# Mutating a nanobody against Migration and invasion enhancer 1

The target was Migration and invasion enhancer 1 from Culex: MEESAASSTQSHPVRVDIEYCTVCNSKPQCVELSRLIEERVPGAQVTCKTGRRGTFEVQINETLVHSKLGSMAFPDYEAVVENVQAAAAGKPVNKVKEQPITDCVIQ

The starting nanobody, numbered sequentially like the target, was: EVQLVESGGGLVQPGRSLTLSCAASGFSWEEFPMGWYRQAPGKQRELVAAIFDEEEHYADSVKGRFTISRDNAKNSIYLQMNSLRPEDTALYYCAALDHSSNEKYWGQGTQVTVSS

In silico complex, binder last:
């Protein structure tokens, strides 16, 4: 699809790379996060790649902002979007908070 | 049905070692990412160590002192805690992550108290 817009306003380039675990049924998470990012930050380039078991590792412009291996959780999607918006505005990105702890306590 | 049962907590002197165990049951058999969390009075629960397949992760405050391990035949994980300090005093929880739902399952916790 071609853009017809003038070349006046320019956000900073943003690449989002998400490594996810193929066998862990994590692809739907990557697809949904990608859809949200692209909807909220048009022009951001989001790539979902298969990788190591147990991963859901989110990088924004090569800065790791979330690691499922290191946190045992998927990221808070809105926190990821906020970081992509910051990167598009030329601001630094920060570690993303995890999705809230769920109440699935079993003996 | 998922069950996580911690054991091995207790009162120990600074500089000593302690091994925590967590037996998991109720999984149909796929490995879950598992780990140890701790919560000291007045503090937020924090991840101490996590393991999945051959990947291990540790909080900075415990690197070099704590080792997580997994025995798939017993469906159990362990936390070897060496060179214990009073700051390690906390309620330690075993946790398991469901790959697809982002739900975590928790045990009831085992108390570790490090005091002279």
């Amino acid at each position: 699809m071609e853009e017809s817009a003038a070349s006046s306003t320019q956000s900073h380039p943003v690449r989002v790379d998400i490594e996810y675990c193929t066998v862990c049924n994590s692809k739907p998470q990557c697809v949904e996060l990608s859809r949200l990012i692209e909807e909220r930050v048009p022009g951001a380039q989001v790539t979902c790649k298969t990788g190591r078991r147990g991963t859901f590792e989110v990088q924004i412009n090569e800065t790791l902002v979330h690691s499922k291996l290191g946190s045992m959780a998927f990221p808070d999607y809105e926190a990821v979007v906020e970081n992509v918006q910051a990167a598009a505005a030329g601001k630094p990105v920060n570690k993303v908070k995890e999705q809230p702890i769920t109440d699935c306590v079993i003996q | 049905e998922v069950q996580l049962v911690e054991s091995g907590g207790g009162l120990v002197q600074p500089g000593r070692s302690l091994t925590l165990s967590c037996a998991a049951s109720g999984f149909s058999w796929e490995e879950f990412p598992m780990g140890w969390y701790r919560q000291a009075p007045g503090k937020q629960r924090e991840l101490v160590a996590a393991i999945f397949d051959e990947e291990e992760h540790y909080a900075d405050s415990v690197k070099g002192r704590f080792t997580i391990s997994r025995d798939n035949a017993k469906n159990s994980i362990y936390l070897q805690m060496n060179s214990l300090r009073p700051e390690d005093t906390a309620l330690y929880y075993c946790a398991a992550l469901d790959h697809s739902s982002n739900e975590k399952y928790w045990g009831q916790g085992t108390q570790v108290t490090v005091s002279s």

All structures and outcomes here come from computational predictions of the binding interface, not from measurements.

## CDR3 and its neighbours

In round 1, H99->D + K104->L loosened predicted binding when engineered into the starting design. In the binder's CDR3 loop, H99 had rested against target C24, and K104 had hydrogen-bonded to the backbone of target M72. The mutant could not be placed reliably on the target. Leucine's side chain cannot form that bond, and aspartate may be costly to bury beside cysteine, so either could have been responsible.

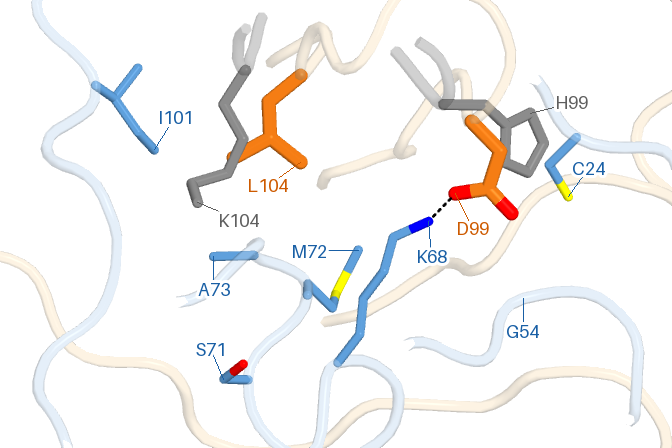
H99->D + K104->L near target C24, M72 and I101, with old side chains gray, new ones orange and target residues blue. Here and below, any dashes link polar atoms that lie close in one sampled model; the discussion ignores those that don't recur across predictions.

With G35->A + Y105->D in round 2, the nanobody was predicted to bind more loosely than the start. G35 in CDR1 had only grazed target M72, and Y105 in CDR3 had no consistent partner. No dependable binding mode emerged, and such sparse contacts do not explain the loss.

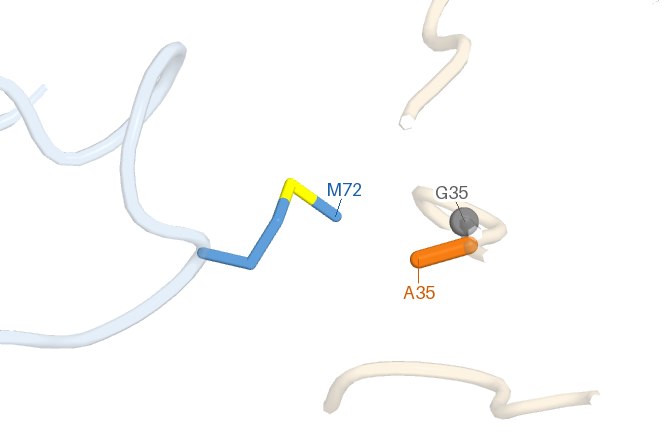
G35->A beside target M72.

Grafting S100->M + E103->M onto the starting design in round 3 weakened its modelled grip. Binder S100 had brushed target C24 and N25, and binder E103 had brushed target T102. The mutant's placement was uncertain. Two long, oily side chains may have found little to bury themselves against at this edge.

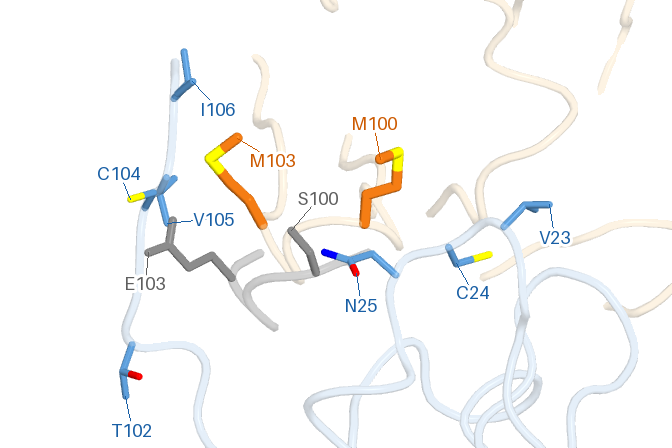
S100->M + E103->M near target C24, N25 and T102.

The predicted interface after round 4's F52->L + H99->D was plausibly less stable. F52 in CDR2 had lain against target R53 and G54, and leucine lacks its flat aromatic face. Aspartate again replaced the binder histidine beside target C24, and again no clear arrangement formed. That casts suspicion on D99, though it was never tested alone.

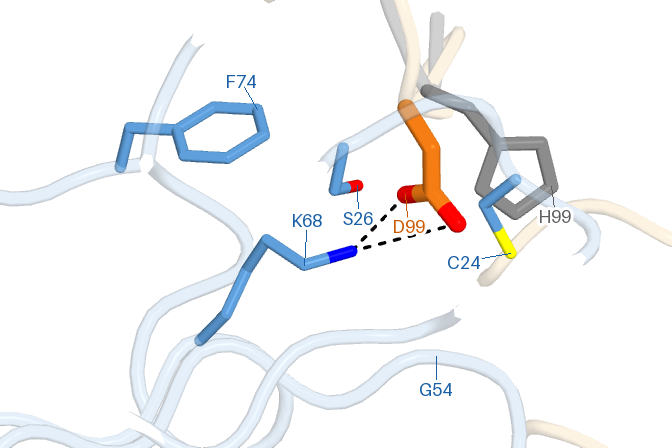
H99->D near target C24, G54 and K68.

Built into the starting design in round 5, L97->V + N102->H weakened predicted binding. Binder L97 had touched target K68 and M72, while binder N102 met target F74 and hydrogen-bonded to target Q99. The shorter valine may have fallen short of its partners, but the mutant complex was too uncertain to show this.

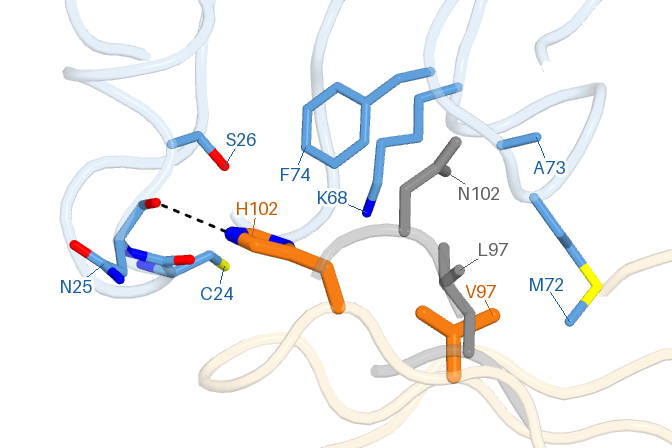
L97->V + N102->H near target K68, M72 and F74.

Carrying K104->I alone in round 6, the nanobody was expected to bind more loosely, so the starting design still stood. No trustworthy complex emerged. Isoleucine's side chain cannot donate a hydrogen bond, which suggests that the lysine's link to the backbone of target M72 mattered.

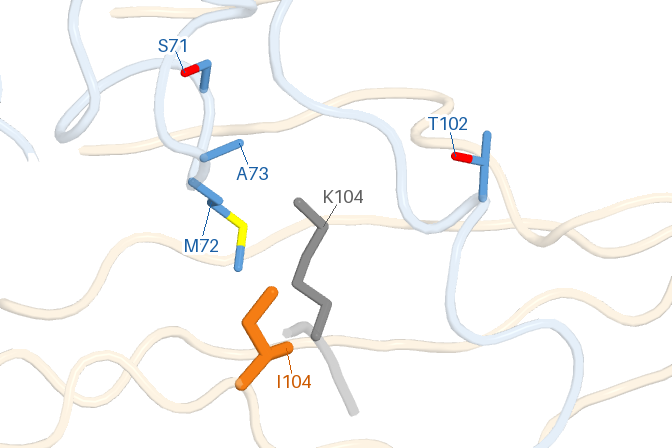
K104->I near target S71, M72 and A73.

Adding H99->L + K104->Y in round 7 greatly improved the predicted grip, and this became the best design so far. Binder L99 kept the contact with target C24 and also reached G54. Binder Y104 preserved the hydrogen bond to the target's M72 backbone while adding packing against target I101. The nanobody shifted, and its L97 lost contact with target K68.

Tyrosine offers both a hydrogen-bond donor and a broad ring, and leucine plausibly suits the small, uncharged residues it faces. Since the two arrived together, neither can claim the gain alone.

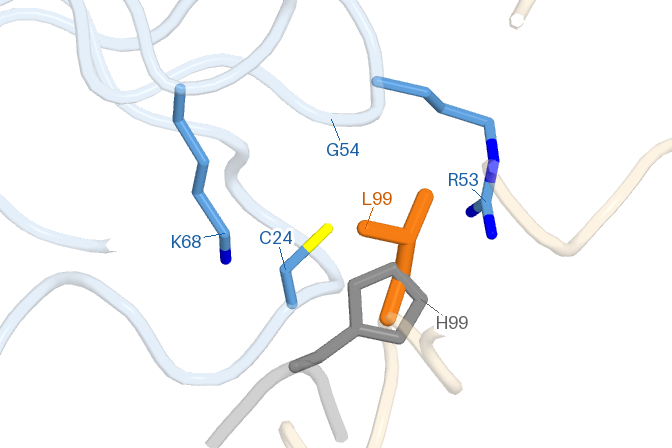
H99->L near target C24, R53, G54 and K68.

## The target loops around C24 and M72

After S100->I in round 8, the modelled interface was plausibly as stable as before, and the mutation was set aside. Like serine, isoleucine only skimmed target V23, C24 and N25, so its extra bulk apparently added little. Binder N102 lost a hydrogen bond to the backbone of target C24 without evident net cost.

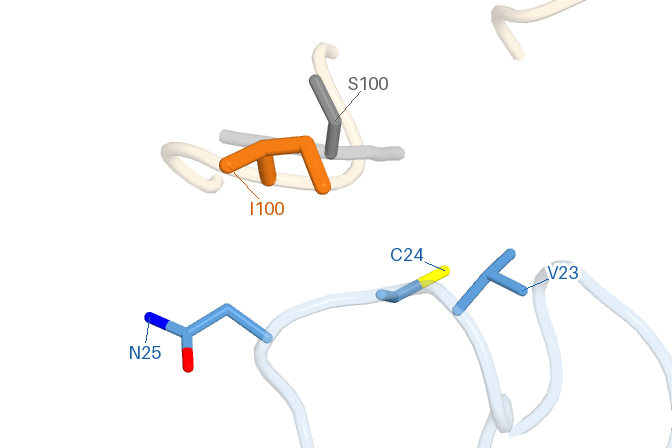
S100->I beside target V23, C24 and N25.

Engineered into the best design so far in round 9, P33->I + S100->I tightened predicted binding, and both were kept. In CDR1, P33 had scarcely reached target M72, whereas I33 packed against both L69 and M72. Binder I100 stayed peripheral, and N102 again lost its bond to target C24. Elsewhere, the backbone of binder E30 gained a hydrogen bond to target R53, and binder L47 reached target M72.

Because S100->I had been neutral alone, I33 probably drove the gain, with its branched hydrocarbon side chain covering two hydrophobic target residues.

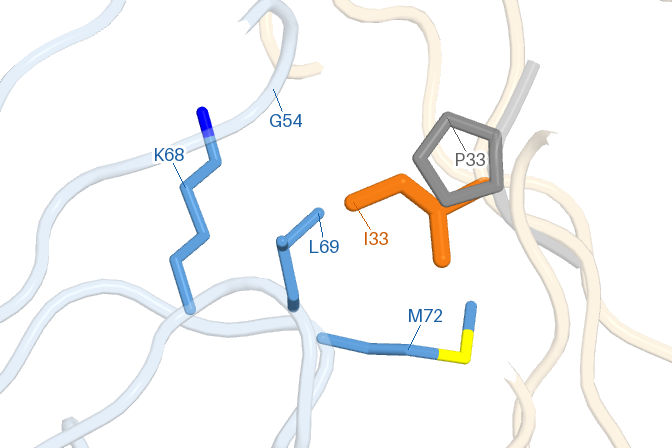
P33->I near target K68, L69 and M72.

Once L97->I was introduced in round 10, the nanobody was predicted to bind more loosely, so leucine stayed. Both isomers packed against target M72, and binder I33 even gained a contact with target K68, so the contacts do not explain the drop. Isoleucine and the valine of round 5 both branch close to the backbone, a shape this position may tolerate poorly.

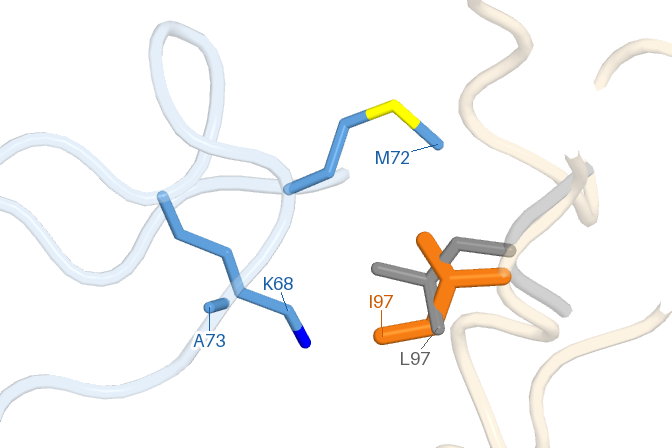
L97->I near target K68, M72 and A73.

Grafting N102->H onto the best design so far in round 11 improved its computed grip, and the mutation was carried forward. Asparagine had hydrogen-bonded to target K68 and touched F74. Histidine kept the F74 contact, bonded instead to the backbone of target C24 and leaned against N25. Binder I33 also picked up target K68.

The histidine ring can pack and hydrogen-bond at once, which may help it bridge these two target loops. The result also points toward L97->V as the problem in round 5, although the surrounding design had changed since then.

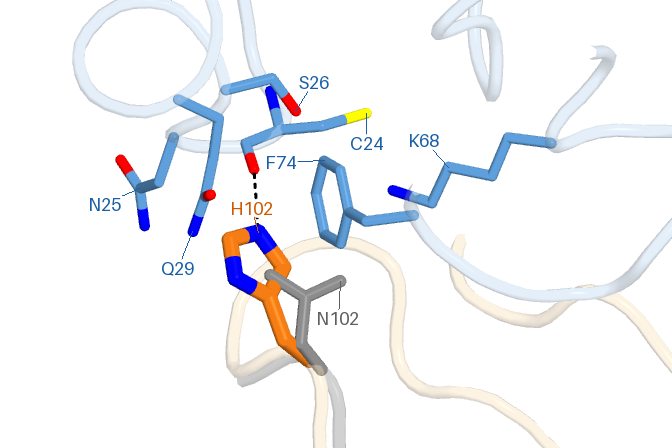
N102->H near target C24, N25, K68 and F74.

The predicted interface after Y104->M in round 12 was plausibly far less stable, and tyrosine was retained. Methionine packed against target M72 and I101 but lost the hydrogen bond to M72's backbone, and binder Y37 lost touch with target I101. Together with the leucine and isoleucine variants, this suggests that hydrophobic bulk is not enough at binder position 104. Lysine and tyrosine, different as they are, both supplied a donor.

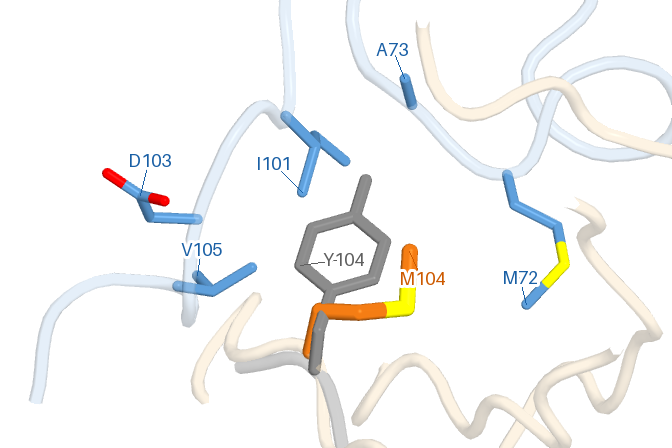
Y104->M near target M72, A73 and I101.

## CDR2 and the flank of CDR3

Introduced into the best design so far in round 13, E55->R loosened predicted binding and was dropped. E55 in CDR2 had formed a salt bridge with target R52. Arginine put a positive charge beside that positive residue, probably turning attraction into repulsion. Binder I33 also lost its contact with target K68.

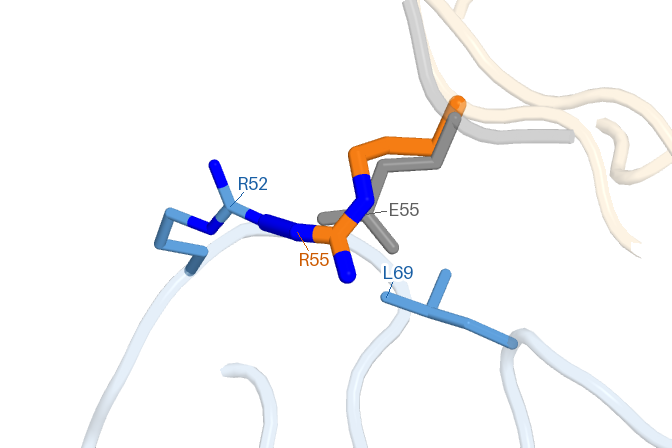
E55->R near target R52 and L69.

With H57->Y + H102->N in round 14, the nanobody was expected to bind more loosely, and neither mutation was kept. Tyrosine at binder position 57 lay against target L69 and G70, just as histidine had. The restored N102 returned to bonding with target K68 and kept F74, but gave up C24 and N25, while binder I33 lost target K68. Undoing round 11 is the likeliest cause, though the tyrosine's share is unknown.

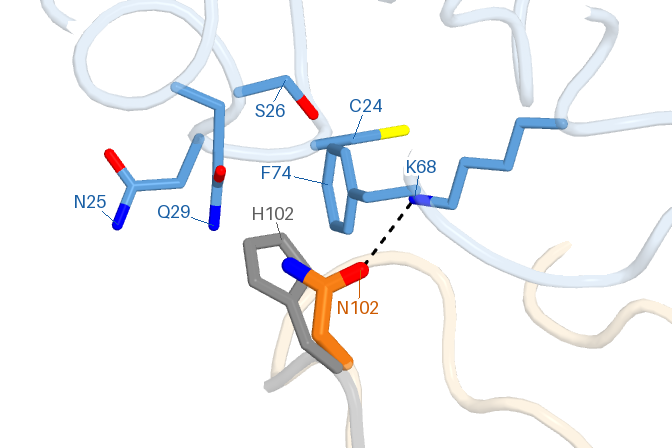
H102->N near target C24, N25, K68 and F74.

Placing Y105->R on the best design so far in round 15 left its predicted grip about the same, and it was not carried forward. The binder's tyrosine had only grazed target V105, and arginine found no lasting partner. A side chain so loosely engaged can probably vary at little cost.

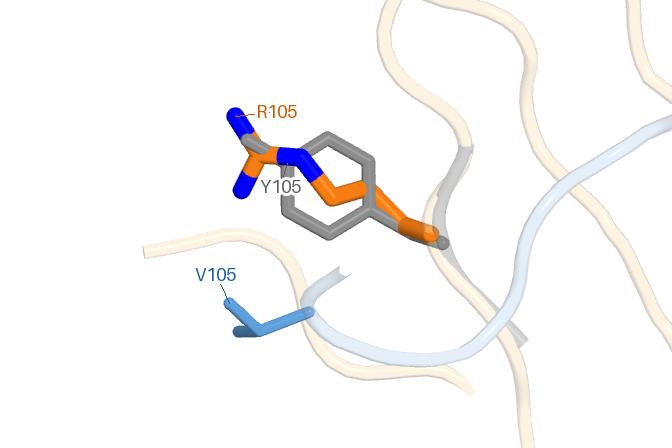
Binder Y105->R beside target V105.

After E55->R + H57->Y in round 16, the modelled interface was plausibly less stable, and the pair was discarded. Binder R55 touched target L69 but again traded the salt bridge for a like charge near target R52. Binder Y57 kept target G70 and lost L69. Binder I33 and W106 also parted from target K68 and I101, respectively. As in round 13, the charge reversal probably hurt, and tyrosine did not rescue it.

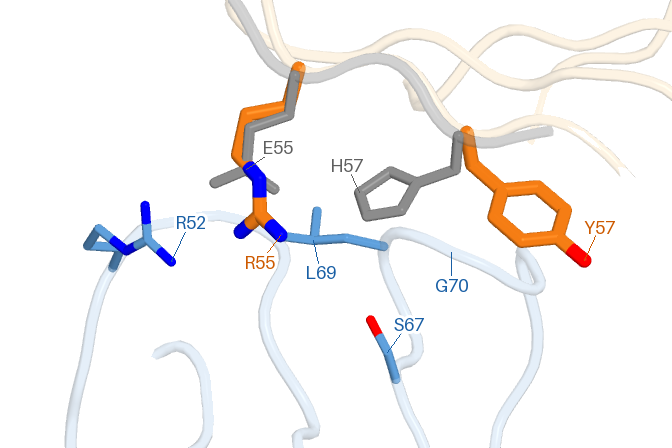
E55->R + H57->Y near target R52, L69 and G70.

## The interface as a whole

The best design overall came from round 11: EVQLVESGGGLVQPGRSLTLSCAASGFSWEEFIMGWYRQAPGKQRELVAAIFDEEEHYADSVKGRFTISRDNAKNSIYLQMNSLRPEDTALYYCAALDLISHEYYWGQGTQVTVSS

It carried P33->I + H99->L + S100->I + N102->H + K104->Y and was predicted to bind far better than the start, with moderate confidence in the modelled interface.

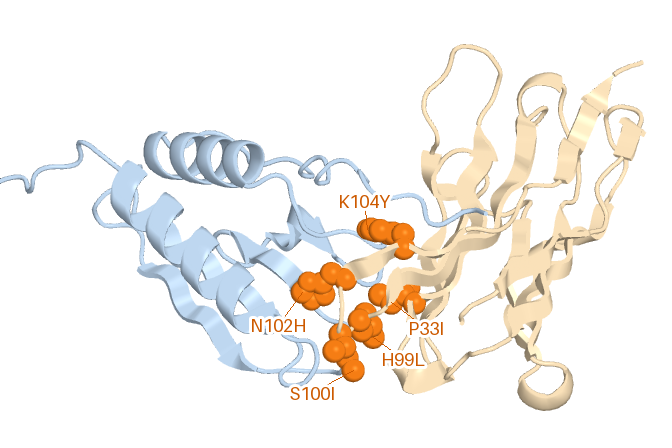
The whole final complex, with the target pale blue, the binder pale orange and the side chains that differ from the start as orange spheres.

The predictions favor a binder that surrounds target M72 with nonpolar and aromatic side chains, here I33, Y37, L47, A50 and L97, with I33 also covering target L69. In CDR3, they favor rings that both pack and hydrogen-bond to the target's backbone: tyrosine at 104 for target M72 and I101, and histidine at 102 for target C24, N25 and F74. Leucine appears to suit binder position 99, facing target C24 and G54, and an acidic residue suits 55, opposite target R52. Binder positions 100 and 105 look more forgiving.

The same predictions argue against a positive charge at binder position 55, a side chain without a hydrogen-bond donor at 104, branching near the backbone at 97 and, less certainly, aspartate at 99.